Q: What is the target, and where is its site?

A: It is a phage-related protein from Xanthomonadaceae, or possibly one domain of it. The site combines a loop near the N-terminus, the following helix and a few residues from later in the chain.

Q: The target reads: MPMTAQKVVAFRLTDAAAKRLMSKIADNSANVIFTEHAVKQMKKRKITRTQVIDCLKKGRIVESPFLDRYGMWKVTVERYSCGETIGCGVAIDNSRIRNIVITAFRASRS

The starting binder, a nanobody, reads: QVQLVESGGGLVQAGGSLRLSCAASERTSSIANMGWFRQAPGKEREFVAAINLYIESTDYADSVKGRFTISRDNNKNTISLQMNSLKPEDTAVYYCAALNSLKLDIYEEDFDHWGQGTQVTVSS

This is the structural model for those sequences.
């Protein structure tokens, strides 16, 4: 009989680790995936792919990562640039090298 | 194909130290997780230590915590295992392993690449 699989490592995804991870993944834009919902929001709110990628690379975390029931890390980042703040809701695929952009918005505070 | 080569094994007295190294045969940015496993004769292979190269985090088996340190070289293709306060029960063949995935919850079978092993023998 094969052995029962045992988990040998469980790494935690801190704010700092999530920021580094999102930034490194975004260096290859093919690994940044936009959901249909995010694309609709970007059109409505006039947010470009370039702005979102900049947010993933240089943004600050405003909602700490948490693990959802589907095994993806959910995190929210914001980036101030040129007088405006853009925010993104991101799912980081635990098993693949991908940033999945779920939401994109303009932050009204600034 | 990535090939992993371990070095630094040998014979050491109990209480001594050894440093193992593992080099990948080619650079690849797709390797996110590397680790060390060990297997003593007649026993199952067991986890020793792992490092995630993207988030810069490490994890250790309870039996080696405080005595062993996994680290990466400035060259991203090389990791090391510093083994201090060695005990006879640390005697084993030590294997380097690598995983091309960003997985944070990792099982032994997830590792895609394995080295040939290096013998560590700790005498009384």
């Amino acid at each position: 009989m094969p052995m029962t699989a045992q988990k040998v490592v469980a790494f935690r995804l801190t704010d700092a680790a999530a920021k580094r991870l999102m930034s490194k993944i975004a260096d290859n834009s093919a690994n940044v995936i936009f959901t249909e919902h995010a694309v609709k929001q970007m059109k409505k709110r006039k947010i470009t792919r370039t702005q979102v990628i900049d947010c993933l690379k240089k943004g600050r975390i405003v909602e700490s990562p948490f693990l959802d029931r589907y095994g993806m890390w959910k995190v929210t980042v914001e980036r101030y640039s040129c007088g405006e703040t853009i925010g993104c809701g991101v799912a980081i695929d635990n098993s693949r090298i991908r940033n999945i952009v779920i939401t994109a918005f303009r932050a009204s505070r600034s | 194909q990535v090939q992993l080569v371990e070095s630094g094994g040998g014979l050491v007295q109990a209480g001594g130290s050894l440093r193992l190294s593992c080099a990948a045969s080619e650079r690849t940015s797709s390797i996110a997780n590397m680790g060390w496993f060990r297997q003593a004769p007649g026993k199952e292979r067991e986890f020793v230590a792992a490092i995630n190269l993207y988030i810069e985090s490490t994890d250790y088996a309870d039996s080696v915590k405080g005595r062993f340190t996994i680290s990466r070289d400035n060259n991203k293709n090389t990791i090391s295992l510093q083994m201090n306060s060695l005990k006879p029960e640390d005697t084993a063949v030590y294997y380097c392993a690598a995983l091309n995935s960003l997985k944070l919850d990792i099982y032994e079978e997830d590792f895609d690449h394995w080295g040939q092993g290096t013998q560590v023998t700790v005498s009384s």

How is each mutant judged?

A: Against the parent, meaning the best design so far. Every structure and binding outcome here is computed, not measured. Substitutions are all in the nanobody, and numbering runs sequentially along each chain, with no antibody scheme.

Q: Up, down or flat: how does Ile55 to Met affect binding?

A: Flat, by prediction. In CDR2, both residues rest against target Phe11, Ala17 and Leu21 and make a backbone hydrogen bond to Arg20. Met also reaches target Leu13, but binder Leu104 loses that contact, perhaps an even trade. Ile stays.

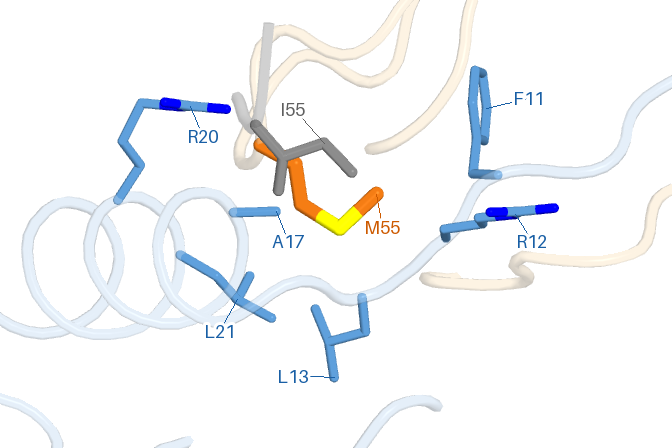
Ile55 to Met near target Phe11, Leu13, Ala17, Arg20 and Leu21, with the old side chain gray, the new one orange and target residues blue. Only one of the repeated predictions is pictured each time, with dashes for its possible hydrogen bonds; a bond that most other predictions lack is treated as absent in the text.

Q: True or false: Glu56 to Gln with Asp59 to Trp changes binding very little.

A: False; predicted binding improves. In CDR2, Glu56 only grazes target Arg20, whereas Gln lies against it and forms a hydrogen bond. Asp59 meets only target Val9, while Trp covers Val9, Ala10 and Phe11 and hydrogen-bonds to the Val8 backbone. An aromatic ring plausibly suits this nonpolar stretch better than a carboxylate, though neither substitution is isolated and contacts shift elsewhere too. Both carry forward.

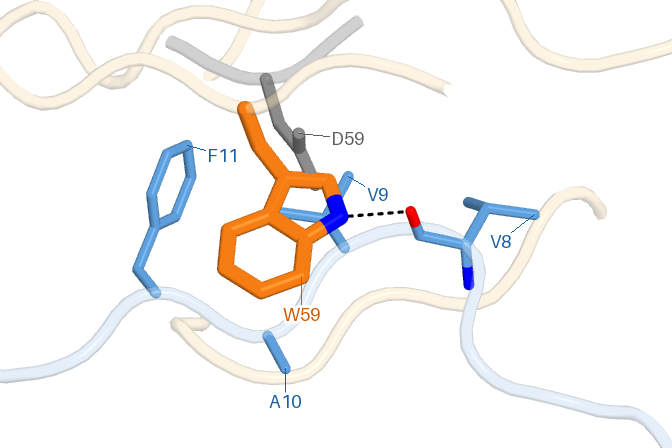
Asp59 to Trp beside target Val8, Val9, Ala10 and Phe11.

Q: Does Trp59 to Tyr raise binding?

A: It doesn't; modelled binding is flat. Tyr loses the hydrogen bond but lies along target Val8 through Phe11, suggesting that the ring matters more than that bond. The parent keeps Trp.

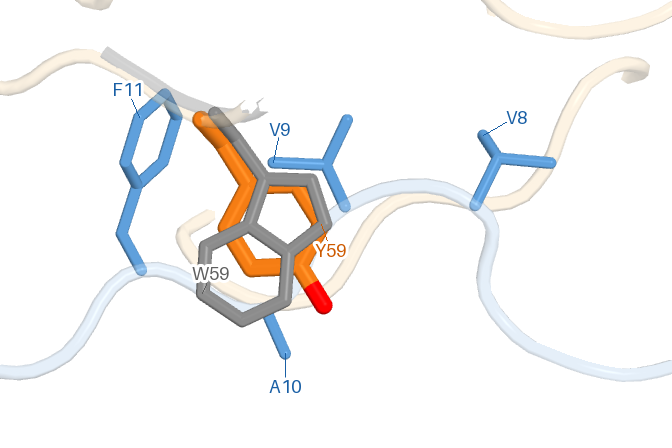
Trp59 to Tyr beside target Val8 through Phe11.

Q: Rate Ile51 to Met, Leu104 to Val and Asp105 to Met together: positive, negative or null for affinity?

A: Null, the prediction suggests. Position 51 skims target Phe11 either way. In CDR3, Val104 keeps the backbone pairing with target Phe11 but loses Leu13 and Leu21. Met105 gives up a salt bridge to target Lys7 while reaching Leu67 and Gly71. Gains may offset losses, and the parent stands.

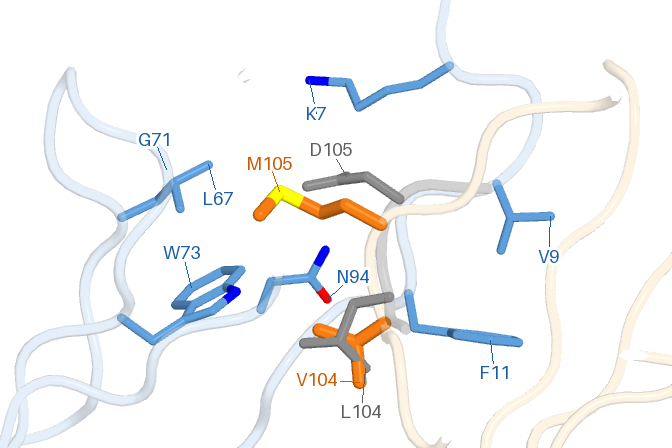
Leu104 to Val and Asp105 to Met among target Lys7, Phe11, Leu67, Gly71 and Asn94.

Q: Does binding survive Asn52 to Ile, Trp59 to Tyr and Tyr107 to Ser intact?

A: No, it is predicted to weaken sharply, and the mutant cannot be placed reliably. In the parent, Asn52 touches target Phe11, and Tyr107 spans target Ala5, Gln6 and Lys7, a reach Ser probably lacks. Since Tyr59 alone is neutral, suspicion falls on the other two.

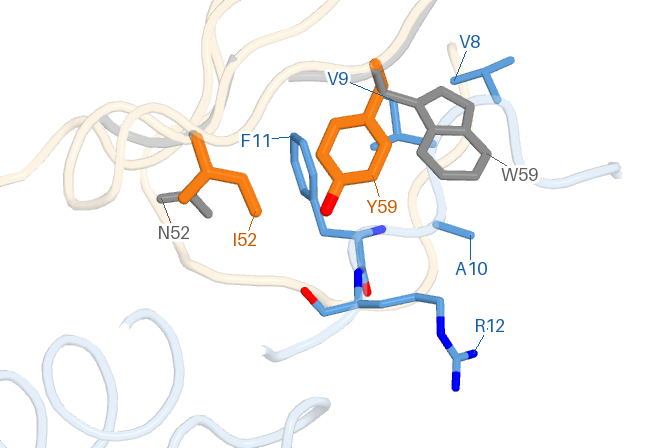
Trp59 to Tyr and Asn52 to Ile, overlaid on the parent's pose near target Val8 through Arg12.

Q: Does Lys103 to Arg do anything to binding at all?

A: Yes, it weakens computed binding, so Lys stays. Both positively charged side chains, in CDR3, merely brush target Phe11, Asn94 and Ile97. The contacts don't explain the loss.

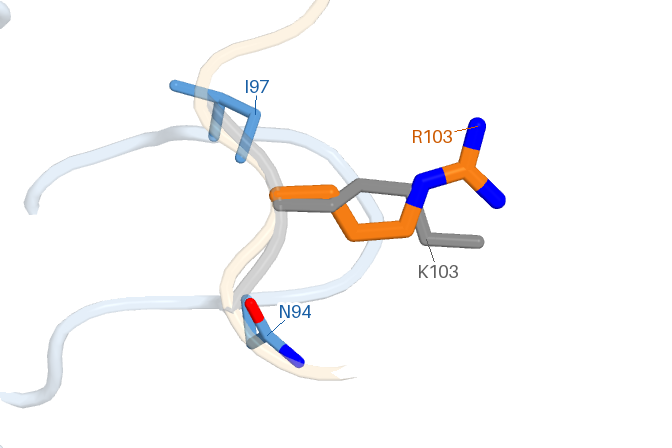
Lys103 to Arg near target Asn94 and Ile97.

Q: Up, down or flat for Asn33 to Asp with Glu108 to Val?

A: Far down, by prediction. The parent's Asn33, in CDR1, hardly meets target Phe11, and its Glu108, in CDR3, only skims target Val8. With such light contacts and no dependable mutant structure, the cause is unclear.

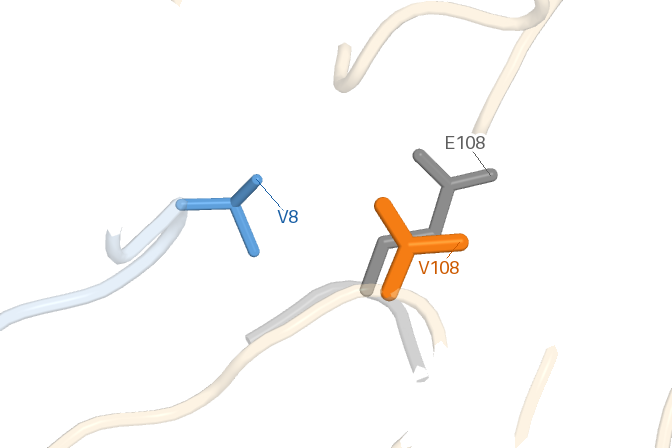
Glu108 to Val, overlaid on the parent's pose near target Val8.

Q: True or false: combining Ile51 to Val, Tyr54 to Arg and Leu102 to Asn changes binding very little.

A: False; predicted binding deteriorates greatly, and the binding geometry is uncertain. Ile51 is peripheral, but the parent's Tyr54 leans on target Lys24, which might repel Arg. Leu102 sits against target Leu21 and Ile97, a greasy patch that probably suits Asn poorly. The effects cannot be separated.

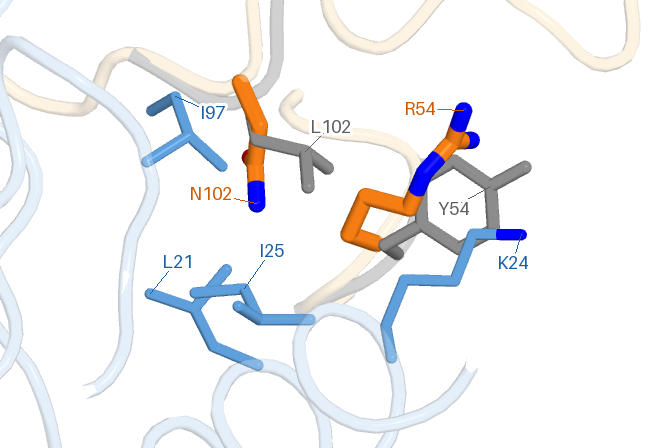
Leu102 to Asn and Tyr54 to Arg, overlaid on the parent's pose near target Leu21, Lys24, Ile25 and Ile97.

Q: Say whether Tyr54 to Leu, Trp59 to Tyr and Glu108 to Leu together raise binding.

A: They do in the model, giving a new parent. Tyr54 meets only target Lys24, whereas Leu also touches Arg20 and Leu21 on the helix. Tyr59 still covers target Val9 through Phe11, and Leu108 just brushes target Gln6 and Val8. Tyr59 alone is neutral, so the gain may come from a less bulky residue at 54, the charge removed at 108, or the combination.

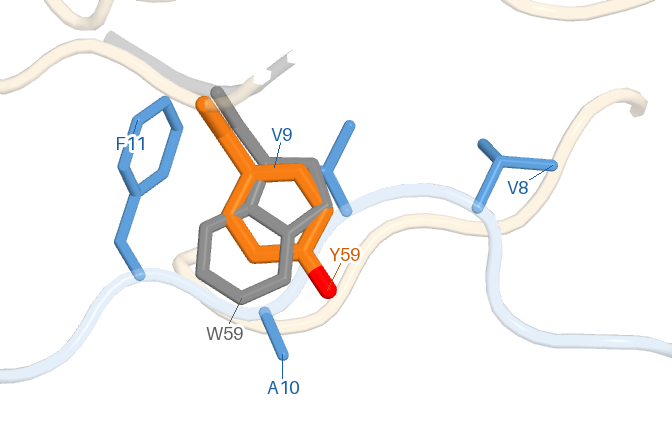
Trp59 to Tyr alongside target Val8 through Phe11.

Q: Is Tyr59 to His with Leu102 to Val positive, negative or null for affinity?

A: Negative, as modelled, so neither is kept. His59 retains target Val9 and Phe11 but loses Ala10. Val102 still meets target Leu21 and Ile97 but lacks the parent's backbone hydrogen bond to Asn94. Either smaller residue may fit less snugly.

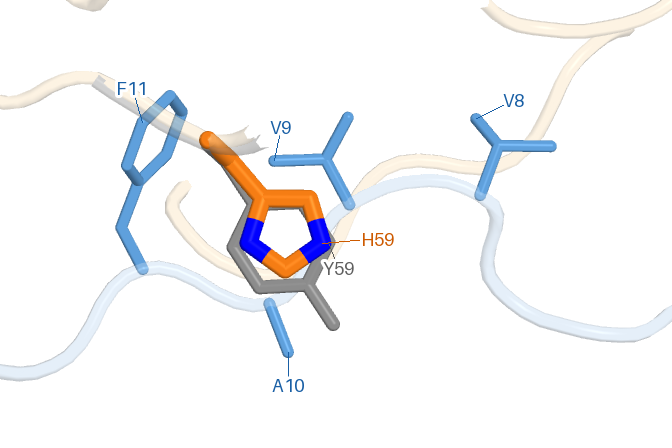
Tyr59 to His beside target Val8 through Phe11.

Q: Does binding survive Leu54 to Pro intact?

A: Yes, and it is predicted to improve, so Pro joins the parent. It keeps target Lys24 but lets go of Arg20 and Leu21. Binder Ile55 gains packing and a backbone hydrogen bond with target Arg20 while leaving Phe11, and binder Gln56 loses its hydrogen bond to that arginine. Framework Phe37 picks up target Val8. Proline restricts the backbone, so it may hold CDR2 in a favorable shape.

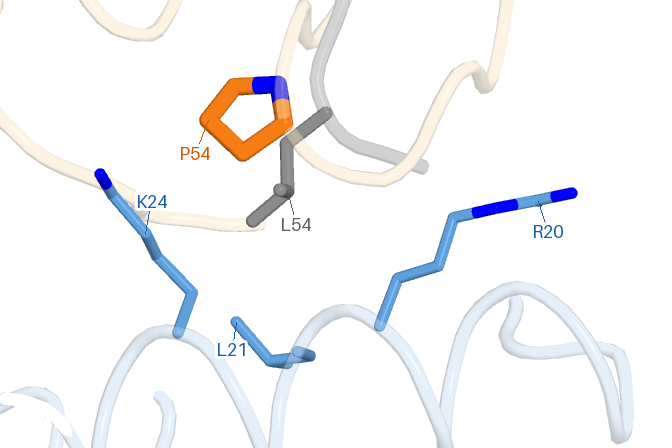
Leu54 to Pro near target Arg20, Leu21 and Lys24.

Q: Does Asp112 to Glu do anything to binding?

A: Not really; it is predicted to be neutral. This CDR3 position keeps its charge and has no lasting target contact either way. Asp stays.

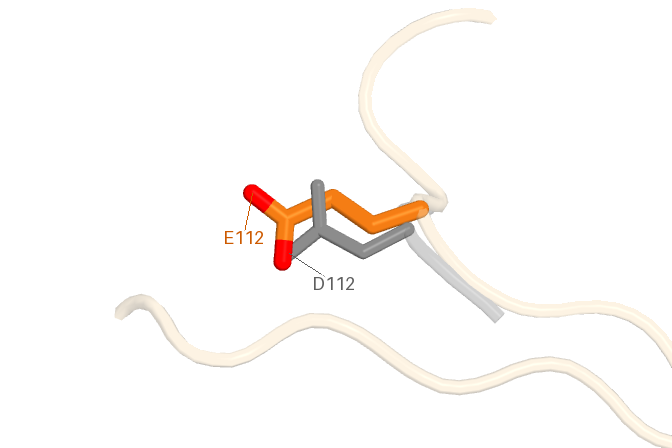
Asp112 to Glu, with no target residue close enough to draw.

Q: Up, down or flat for Ser30 to Asn, Thr58 to Leu and Asp112 to Glu?

A: Flat, as computed, leaving the parent unchanged. Positions 30 and 112 make no consistent contact, and 58 only grazes target Phe11 before and after, so there is probably little to gain or lose.

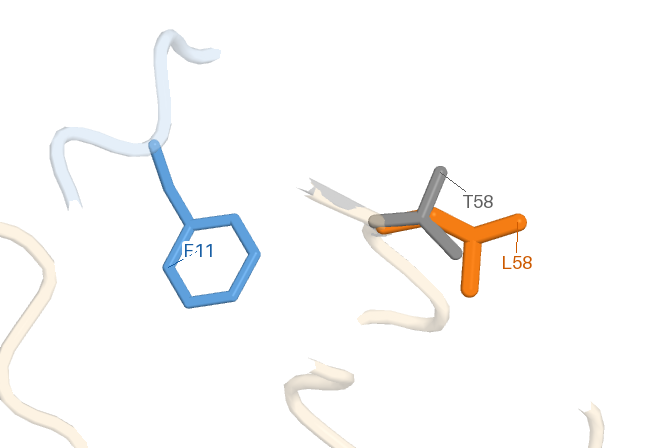
Thr58 to Leu near target Phe11.

Q: True or false: Asn33 to Tyr, Ile55 to Val and Ser57 to Thr together change binding very little.

A: False; expected binding falls steeply, with no trustworthy placement. In the parent, Ile55 lies against target Ala17, Arg20 and Leu21, while Ser57 touches target Phe11 and Asn33 skims it. Val might fall short of the helix, or the larger residues might crowd that phenylalanine.

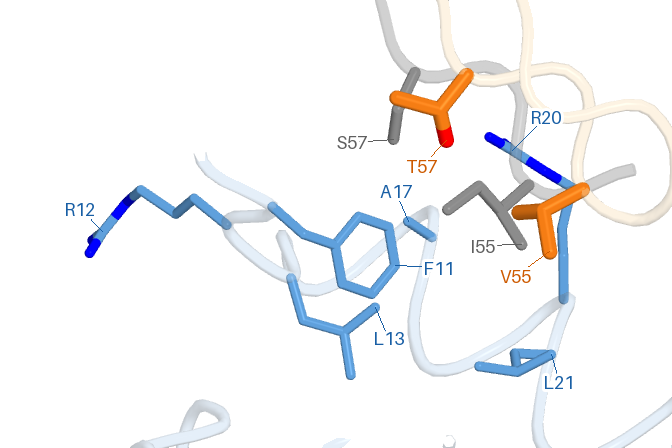
Ile55 to Val and Ser57 to Thr near target Phe11, Ala17, Arg20 and Leu21.

Q: Does Ile51 to Ser raise binding?

A: It doesn't; it lowers predicted binding, so Ile stays. Either residue scarcely reaches target Phe11, but the neighbors shift. Binder Pro54 loses target Lys24, and binder Ile55 trades packing against target Arg20 for Phe11, although binder Gln56 regains its hydrogen bond. A large hydrophobic residue at 51 may support CDR2 from behind.

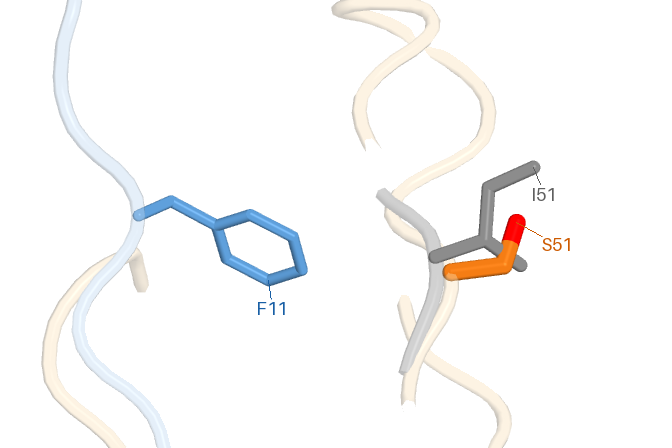
Ile51 to Ser near target Phe11.

Q: Rate Ile55 to Leu, Thr58 to Ser and Leu102 to Lys for affinity.

A: Strongly negative, by prediction, and the complex cannot be modelled with confidence. The parent's Leu102 nestles against target Leu21, Lys24 and Ile97, so Lys would bring a positive charge beside nonpolar residues and another lysine. Leu55 could also disturb the fit to the helix, while Thr58 is marginal. No single culprit is established.

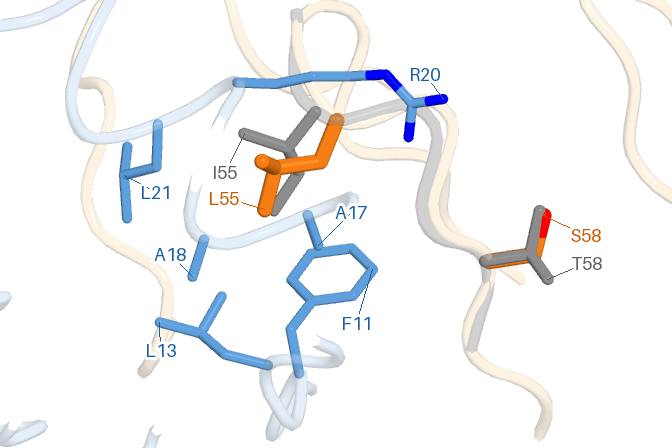
Ile55 to Leu and Thr58 to Ser, overlaid on the parent's pose near target Phe11, Ala17, Arg20 and Leu21.

Q: Does binding survive Asn52 to Ile, Tyr59 to Met and Leu108 to His intact?

A: No, modelled binding weakens severely, and no reliable arrangement emerges. Met removes the ring covering target Val9 through Phe11, Ile52 alters another Phe11 contact, and position 108 is at the fringe. Both mutants containing Ile52 fare very poorly, which is suggestive, but each carries other substitutions.

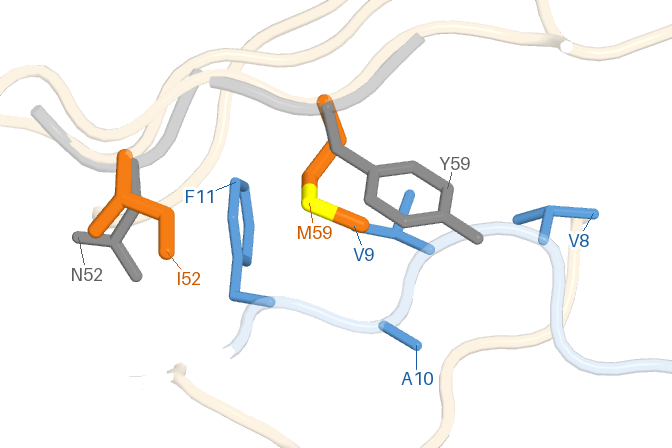
Tyr59 to Met and Asn52 to Ile, overlaid on the parent's pose near target Val8 through Phe11.

Q: Which design comes out best?

A: The one carrying Tyr54 to Pro, Glu56 to Gln, Asp59 to Tyr and Glu108 to Leu, predicted to bind far better than the start: QVQLVESGGGLVQAGGSLRLSCAASERTSSIANMGWFRQAPGKEREFVAAINLPIQSTYYADSVKGRFTISRDNNKNTISLQMNSLKPEDTAVYYCAALNSLKLDIYLEDFDHWGQGTQVTVSS

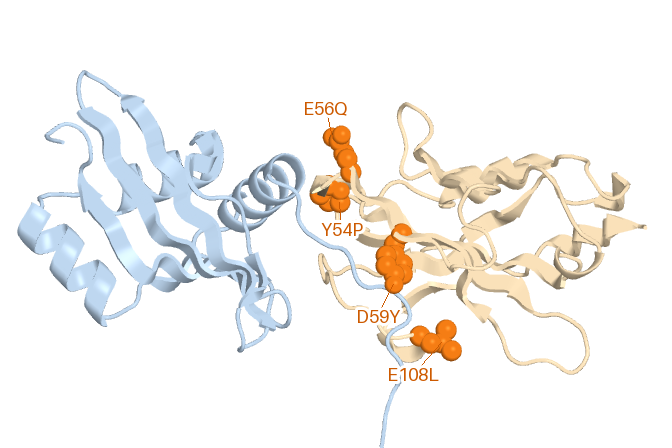
The whole final complex, with the target pale blue, the binder pale orange and side chains that differ from the start as orange spheres.

Q: What does this target want from a binder?

A: The predictions favor largely nonpolar cover for the target's Val8 to Phe11 stretch: Tyr or Trp at binder position 59, alongside Phe37, Phe47 and Ala50, with the small Asn52 and Ser57 beside target Phe11. In CDR3, Leu104 and Ile106 pair with that stretch backbone to backbone, Tyr107 covers target Ala5 to Lys7, and Asp105 forms an apparently replaceable salt bridge.

Against the helix, they favor binder Pro54, Gln56 beside target Arg20, Ile or Met at 55, and Leu102, with a bulky hydrophobic residue at 51 as likely support. They disfavor Ser51 and Arg103 individually. Polar or charged residues at 102, Ile52, Ser107 and replacements for Asn33 also look risky, though that evidence comes only from combined substitutions.